Researcher: How does the starting nanobody sit on its target, 4a-hydroxytetrahydrobiopterin dehydratase from Alphaproteobacteria?

Target: MTQATECVPCSEGTGVLDQARIEEGLESLPGWEQRDNTIFKRYAFKGFAKATQMANLVAWHSDKMGHHADISFGWGYCEVVYTSHEAGGLTENDFLCAIRLEALLD

Starting design: EVQLVESGGGLVQPGGSLRLSCAASGFSISSGFMSWVRQAPGKGLEWIGRIIIFNIVDYNPSLKSLVTISRDNSKNTLYLQMNSLRAEDTATYYCARPDRRRRFRANPLASLAYWGQGTTVTVSS

Computed backbone of the complex, before any changes:
């Protein structure tokens, strides 16, 4: 039984990870990549309906966690992007949310 | 080869405290997901908690107030601190890890592939 843990509210400059910690986090997230101060993964699907379903799942997951991804989708894909805008960079929350999203898809 | 060796078990009085250790070899504990699990006599496995990325710990909600999981990377050792022990905490305590060191699974027991031999804790007057 796993307790769902909401992300911790971020404050400006607090909890921003240095590059070594970002690389450590990405080792736990196959298929995720860093792009500037974000991490992202692009999921491939057959057709538009499955991509839309993925986007809705990520939206629900974001609300549950209290930390929201930027989501884009189209025919055959859904891209999920995490960053902590209020902190000004990547935080532990971005990685926690990505890890728990992957567990839902497992 | 991956090995996990628990220690620190023994007899303790109700209300007491105990710290269990799990010495790991064959891999670095600093970047992996690790769990503590216990089994009371005649009962099934009960997951206690797991340490994941950035030392964030997911606890079994029913045990959260009684336990603390931590690790010491310099000693490659995982710890379970237990407080306010009760007779029902009598069990064999195991540390374990998944076959993919960094794979998070919603059911933490389902992913555990490498187990120690366990250390026995008896809580009795």
């Amino acid at each position: 039984m796993t307790q769902a843990t909401e992300c911790v509210p971020c404050s400006e400059g607090t909890g921003v990870l240095d590059q070594a910690r970002i690389e450590e986090g990405l080792e736990s997230l196959p298929g995720w990549e860093q792009r500037d101060n974000t991490i992202f993964k692009r999921y491939a699907f057959k057709g538009f309906a499955k991509a839309t379903q993925m986007a809705n799942l990520v939206a629900w997951h974001s609300d549950k966690m209290g930390h929201h991804a930027d989501i884009s989708f189209g025919w055959g894909y859904c891209e999920v992007v995490y960053t902590s805008h209020e902190a000004g960079g990547l935080t532990e929350n971005d990685f926690l949310c990505a890890i728990r999203l992957e567990a839902l898809l497992d | 080869e991956v090995q996990l060796v628990e220690s620190g078990g023994g007899l303790v009085q109700p209300g007491g405290s105990l710290r269990l250790s799990c010495a790991a070899s064959g891999f670095s504990i600093s970047s992996g997901f690790m769990s503590w699990v216990r089994q009371a006599p005649g009962k099934g496995l009960e997951w206690i908690g797991r340490i994941i990325i950035f030392n964030i710990v997911d606890y079994n909600p029913s045990l959260k107030s009684l336990v603390t999981i931590s690790r010491d990377n310099s000693k490659n050792t995982l710890y379970l601190q237990m407080n306010s022990l009760r007779a029902e905490d009598t069990a064999t305590y195991y540390c374990a890890r998944p076959d993919r060191r960094r794979r998070f699974r919603a059911n933490p027991l389902a992913s555990l592939a490498y187990w120690g031999q366990g250390t026995t804790v008896t809580v009795s007057s």

Modeller: Numbering each chain sequentially, CDR2 sets I53 against target I99 and F54 among target L17, R21, E92 and F95, while D58 salt-bridges target R100. In CDR3, F104 rests on target I99 and A103, flanked by arginines that pair with target E27 and D106. The structures are computed, and every effect on binding is judged from a predicted interface rather than measured.

Researcher: With that as the baseline, what do I53Q and R102N do?

Modeller: The mutant is predicted to bind worse. It gives up a hydrophobic side chain on target I99 and the arginine paired with target E27. No reliable pose emerges, so the new contacts are unknown.

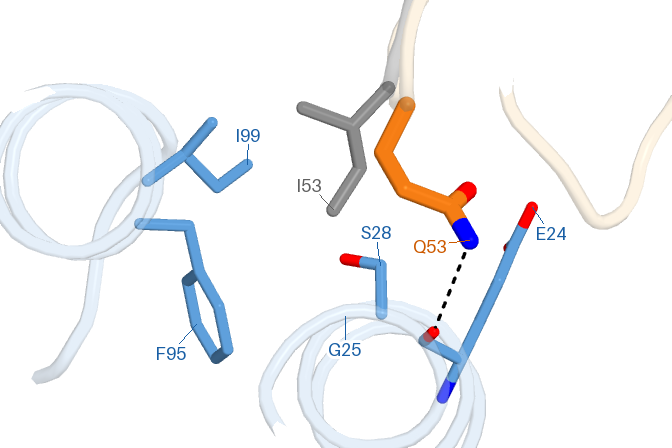
I53Q is shown with the old side chain gray, the new one orange, and target residues including F95 and I99 blue. Each close-up shows one of several predicted models, with close polar atoms joined by dashes; the discussion ignores those that don't recur across predictions.

Researcher: What about F33R in CDR1 with P108Y in CDR3?

Modeller: That is a predicted loss. F33 only grazes target S28, and P108 target M1. With the mutant's placement uncertain, these faint contacts don't explain the result.

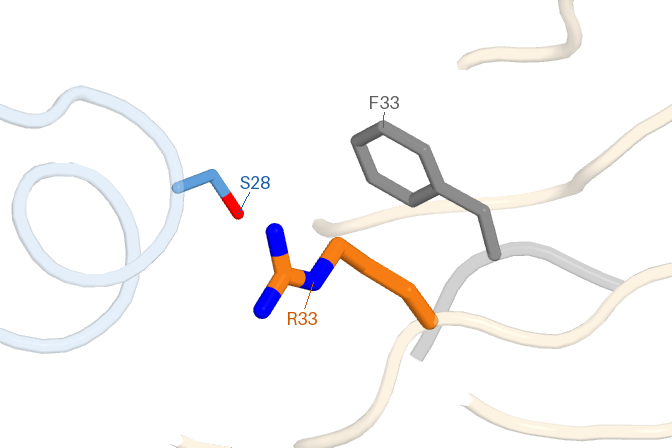
F33R appears with target S28.

Researcher: And R50T in CDR2 with F104D?

Modeller: Predicted binding is worse, with no dependable pose. R50 hardly reaches target T2, whereas F104 lies on target I99 and A103. Aspartate plausibly suits that nonpolar patch poorly, though neither edit is isolated.

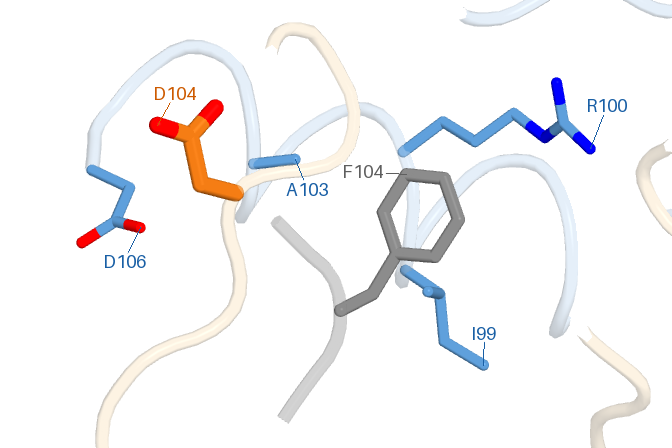
F104D is overlaid on the earlier pose beside target I99 and A103.

Researcher: How do R105K and P108M fare?

Modeller: They bring a predicted loss. R105 salt-bridges target D106, and P108 is peripheral. Lysine keeps the charge but may miss arginine's hydrogen-bond geometry; the pose is too uncertain to tell.

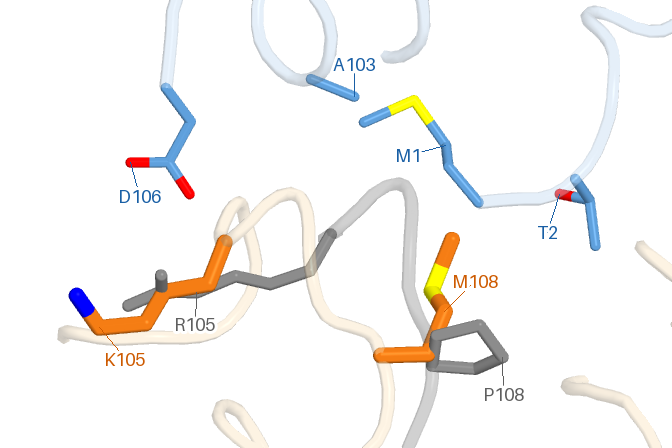
R105K and P108M appear with target M1 and D106.

Researcher: What does P108N do alone?

Modeller: It is predicted to bind better and becomes the baseline. Proline brushes target M1, while asparagine makes no steady contact, so the effect may come from freeing the loop's backbone. The pose shifts: binder S31's backbone hydrogen-bonds to target S28, and F33 reaches target I99. Meanwhile binder R102 loses target E27, and binder R50 approaches the like-charged target R100.

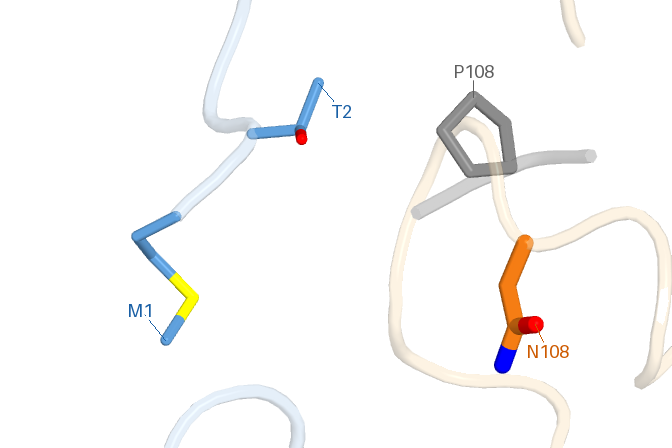
P108N is drawn with target M1 and T2.

Researcher: From there, what about R103N and F104N?

Modeller: This mutant is predicted to bind worse. R103 lies against target S28 and P30, hydrogen-bonding to the S28 backbone, while asparagine merely skims the surface. F104 spans target L29, I99, E102, A103 and D106, but N104 keeps only E102. Both replacements seem too small to cover the site.

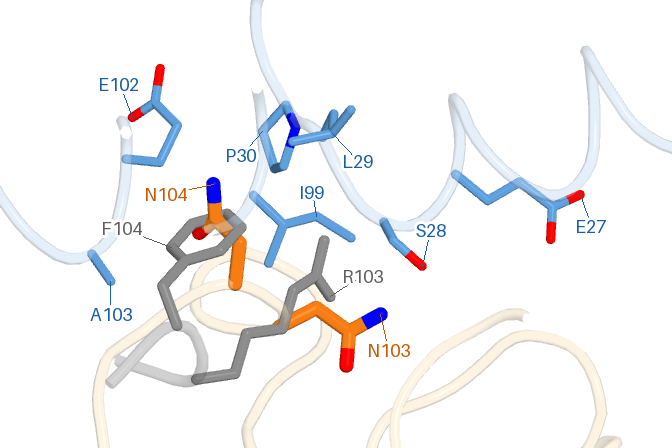
R103N and F104N appear with target S28, P30, I99 and E102.

Researcher: And R103Q with R105S?

Modeller: The pair is a predicted loss. Q103 keeps the hydrogen bond to target S28, and S105 makes one to target D106, but the arginines' packing disappears, and F104 leaves target A103 and D106. Hydrogen bonds alone apparently don't replace that coverage.

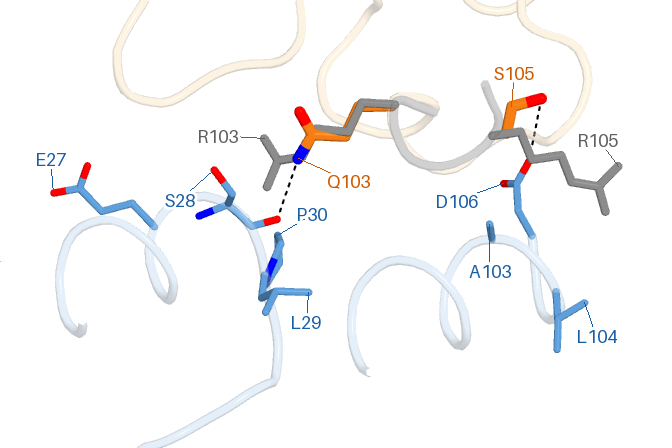
R103Q and R105S appear with target S28, P30, A103 and D106.

Researcher: What happens with F54R and F104Y?

Modeller: A large predicted loss follows, without a trustworthy pose. F54 nestles against target L17 and F95, and F104 against target L29 and I99. Burying a charge or a hydroxyl at these sites could be costly.

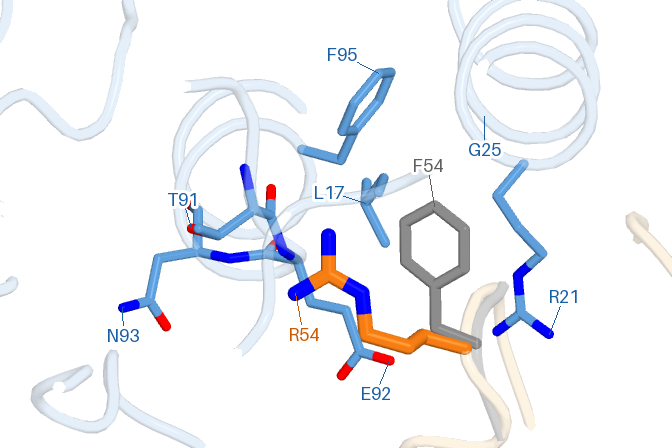
F54R is overlaid on the earlier pose among target L17, R21, E92 and F95.

Researcher: How about F33Y and D58G?

Modeller: The mutant is predicted to bind far worse and cannot be placed reliably. Tyrosine adds polarity to the ring on target I99, while glycine removes the carboxylate paired with target R100. Either could be responsible.

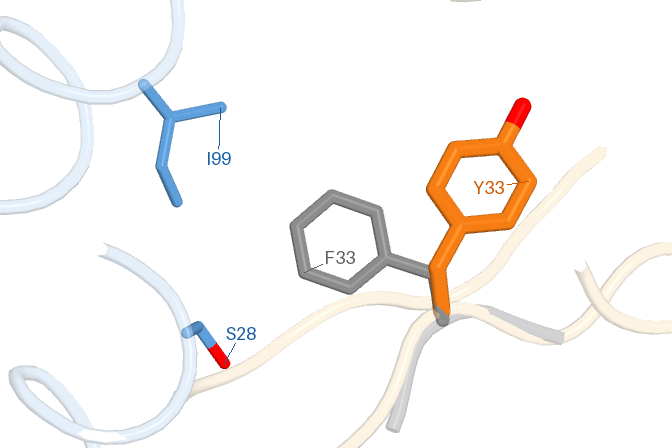
F33Y is overlaid on the earlier pose near target S28 and I99.

Researcher: And R50N with I56V, both in CDR2?

Modeller: Predicted binding is much worse, and the pose is unresolved. Removing R50's charge near target R100 looks helpful, but R50 may support the loop, or valine may lose I56's reach to target T5 and L96.

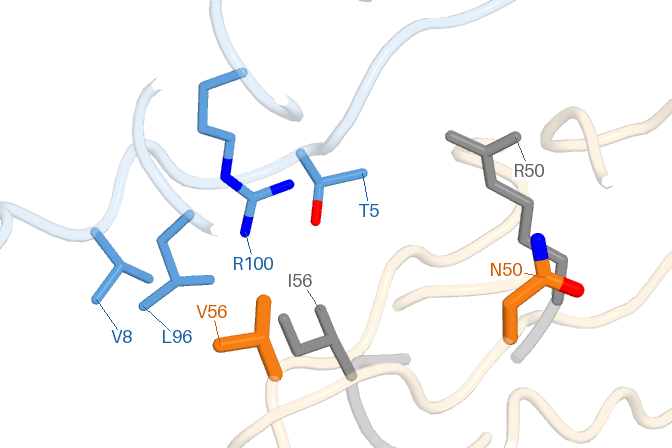
R50N and I56V appear with target T5, L96 and R100.

Researcher: What do S31P in CDR1 and I53V do?

Modeller: They give a predicted gain, and both enter the baseline. Proline trades serine's backbone hydrogen bond to target S28 for packing against target E24 and E27. Position 53 moves from target F95 and I99 to E24. Together they may fit that helix more snugly.

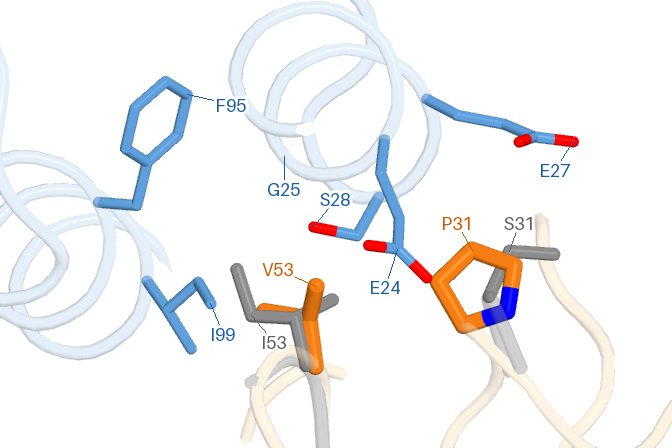
S31P and I53V appear with target E24, E27, S28, F95 and I99.

Researcher: What about R105L and A106I in CDR3?

Modeller: That mutant is predicted to bind far worse. Leucine keeps arginine's contact with target D106 but loses A103, which I106 now touches where alanine had no steady partner. Binder F33 and F104 both leave target I99, and F104 also leaves A103, suggesting a disrupted hydrophobic centre.

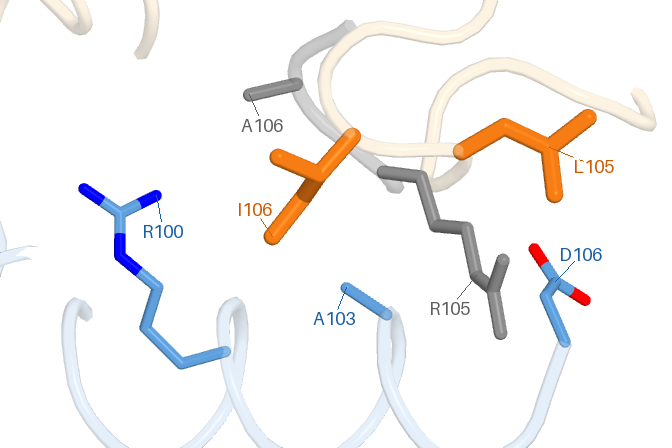
R105L and A106I appear with target R100, A103 and D106.

Researcher: And A106I paired with N107G?

Modeller: This combination is predicted to bind better and becomes the baseline. I106 now leans on target R100, while glycine drops asparagine's faint touch on target T2. Glycine's flexibility may help seat the isoleucine. Comparing the two A106I mutants suggests that the neighbouring edit matters greatly.

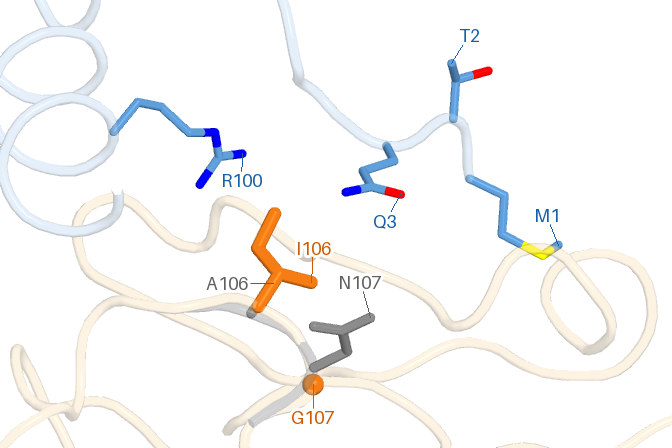
A106I and N107G appear with target T2 and R100.

Researcher: How do D58W and F104W fare?

Modeller: The predicted loss is large, with no credible pose. D58 touches target Q3 and salt-bridges target R100, a pairing tryptophan cannot make. At 104, the bigger ring may crowd the space between target L29 and A103.

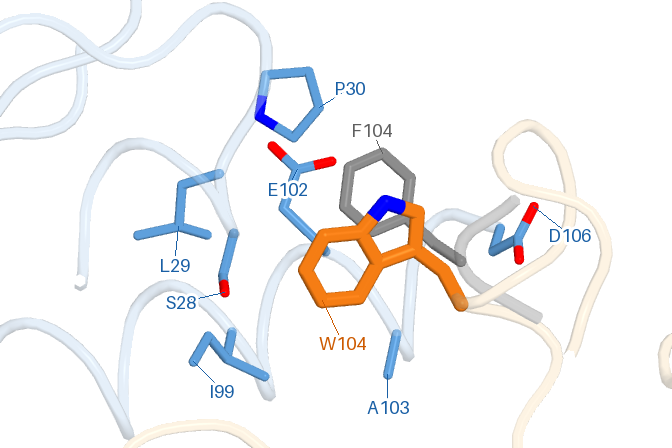
F104W is drawn among target L29, I99, E102 and A103.

Researcher: What about R103K with F104R?

Modeller: They are predicted to bind much worse. The pose shifts, and neither new side chain holds a steady contact, whereas the originals cover target S28 to P30 and the helix around I99. Keeping a positive charge at 103 is apparently insufficient when the neighbouring ring goes.

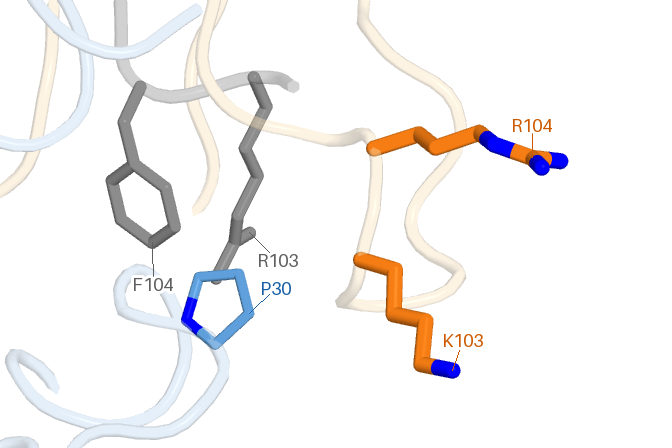
R103K and F104R appear near target P30, with the old binder overlaid on the new pose.

Researcher: And F54H with F104K?

Modeller: That is a large predicted loss, leaving no reliable placement. The rings on target F95 and I99 both give way to more polar side chains, which probably pay more to shed water there.

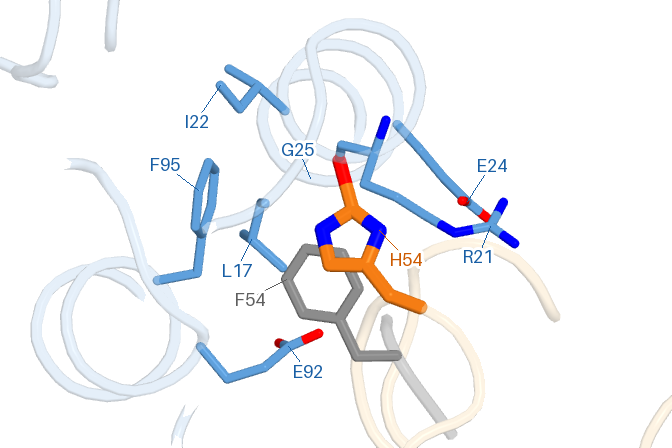
F54H is drawn among target L17, R21, G25, E92 and F95.

Researcher: What does F104N do by itself?

Modeller: It is predicted to bind far worse, which isolates this position's importance. The ring's broad contact with target L29, I99, E102, A103 and D106 shrinks to a graze of the last two. Binder R103 also loses its hydrogen bond to target S28, so F104 may brace its neighbour.

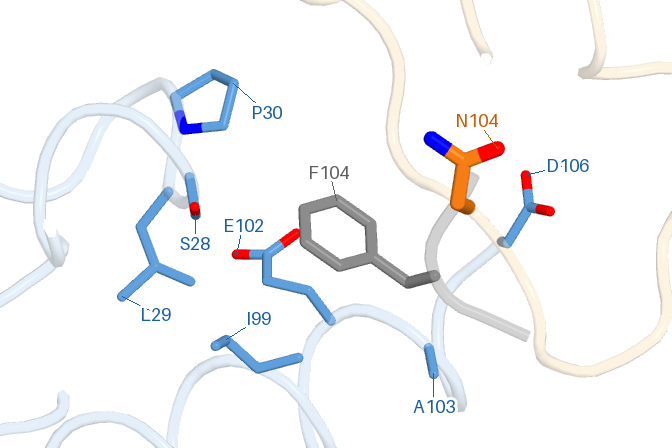
F104N appears with target L29, I99, A103 and D106.

Researcher: How about F33P and R105K?

Modeller: Predicted binding falls sharply, and the pose is uncertain. Proline removes the ring on target I99 and may distort CDR1. Lysine may not reproduce R105's packing and hydrogen bonding with target D106.

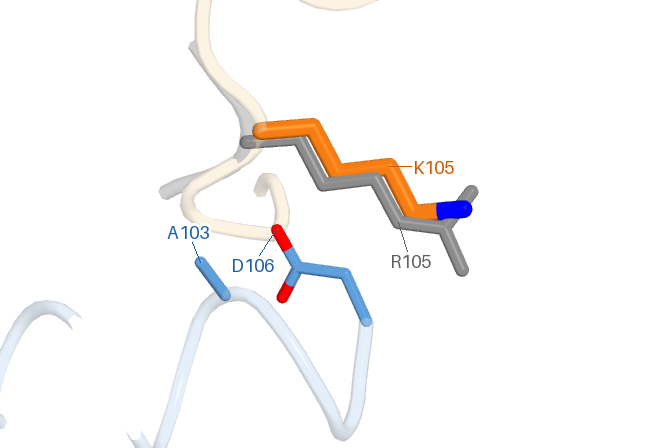
R105K is overlaid on the earlier pose beside target A103 and D106.

Researcher: And Y59H in CDR2 with I106R?

Modeller: Predicted binding is about the same, so the baseline stays. Histidine loses tyrosine's marginal contact with target Q3. R106 still lies against target R100 and adds a salt bridge to target E6, perhaps offset by repulsion between the two arginines.

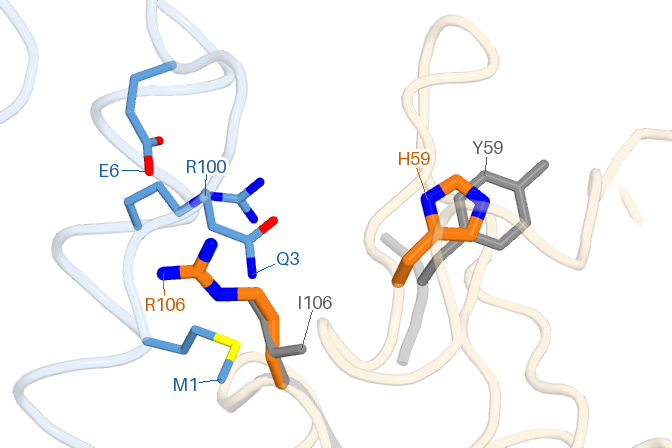
Y59H and I106R appear with target Q3, E6 and R100.

Researcher: Which design comes out best overall?

Modeller: The one carrying S31P, I53V, A106I, N107G and P108N. It is predicted to bind far better than the start, with a confidently modelled interface.

Final design: EVQLVESGGGLVQPGGSLRLSCAASGFSISPGFMSWVRQAPGKGLEWIGRIIVFNIVDYNPSLKSLVTISRDNSKNTLYLQMNSLRAEDTATYYCARPDRRRRFRIGNLASLAYWGQGTTVTVSS

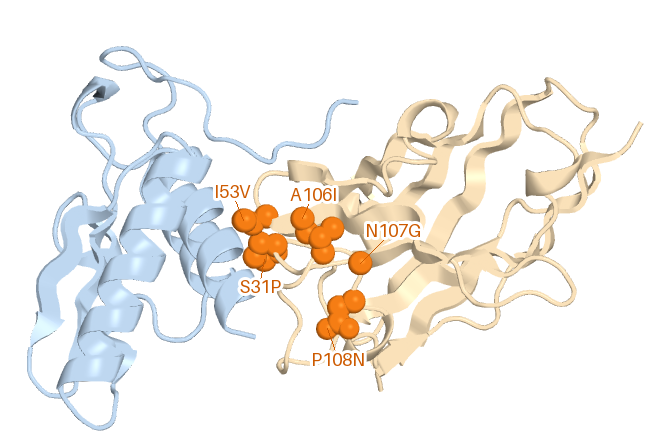
The final complex shows the target pale blue, the binder pale orange, and side chains that differ from the start as orange spheres.

Researcher: So what does this target want from a binder?

Modeller: The predictions favor two phenylalanine anchors: F54 by target L17 and F95, and F104 between target L29, I99 and A103. The evidence is firmest for F104, since F54 changes only alongside it. Around them, nonpolar F33, I52 and I56 cover target I99 and L96, while compact P31 and V53 meet target E24. They also favor acidic D58 opposite target R100, and arginines at 103 and 105 that both pack and hydrogen-bond at target S28 and D106.

The room for adjustment appears to lie at binder positions 106 to 108, with isoleucine or possibly arginine against target R100, followed by glycine and asparagine, which may shape the loop. The predictions argue against polar, charged or bulkier replacements for the anchors, against shortening those two arginines, and against assuming that a similar side chain will do the same job.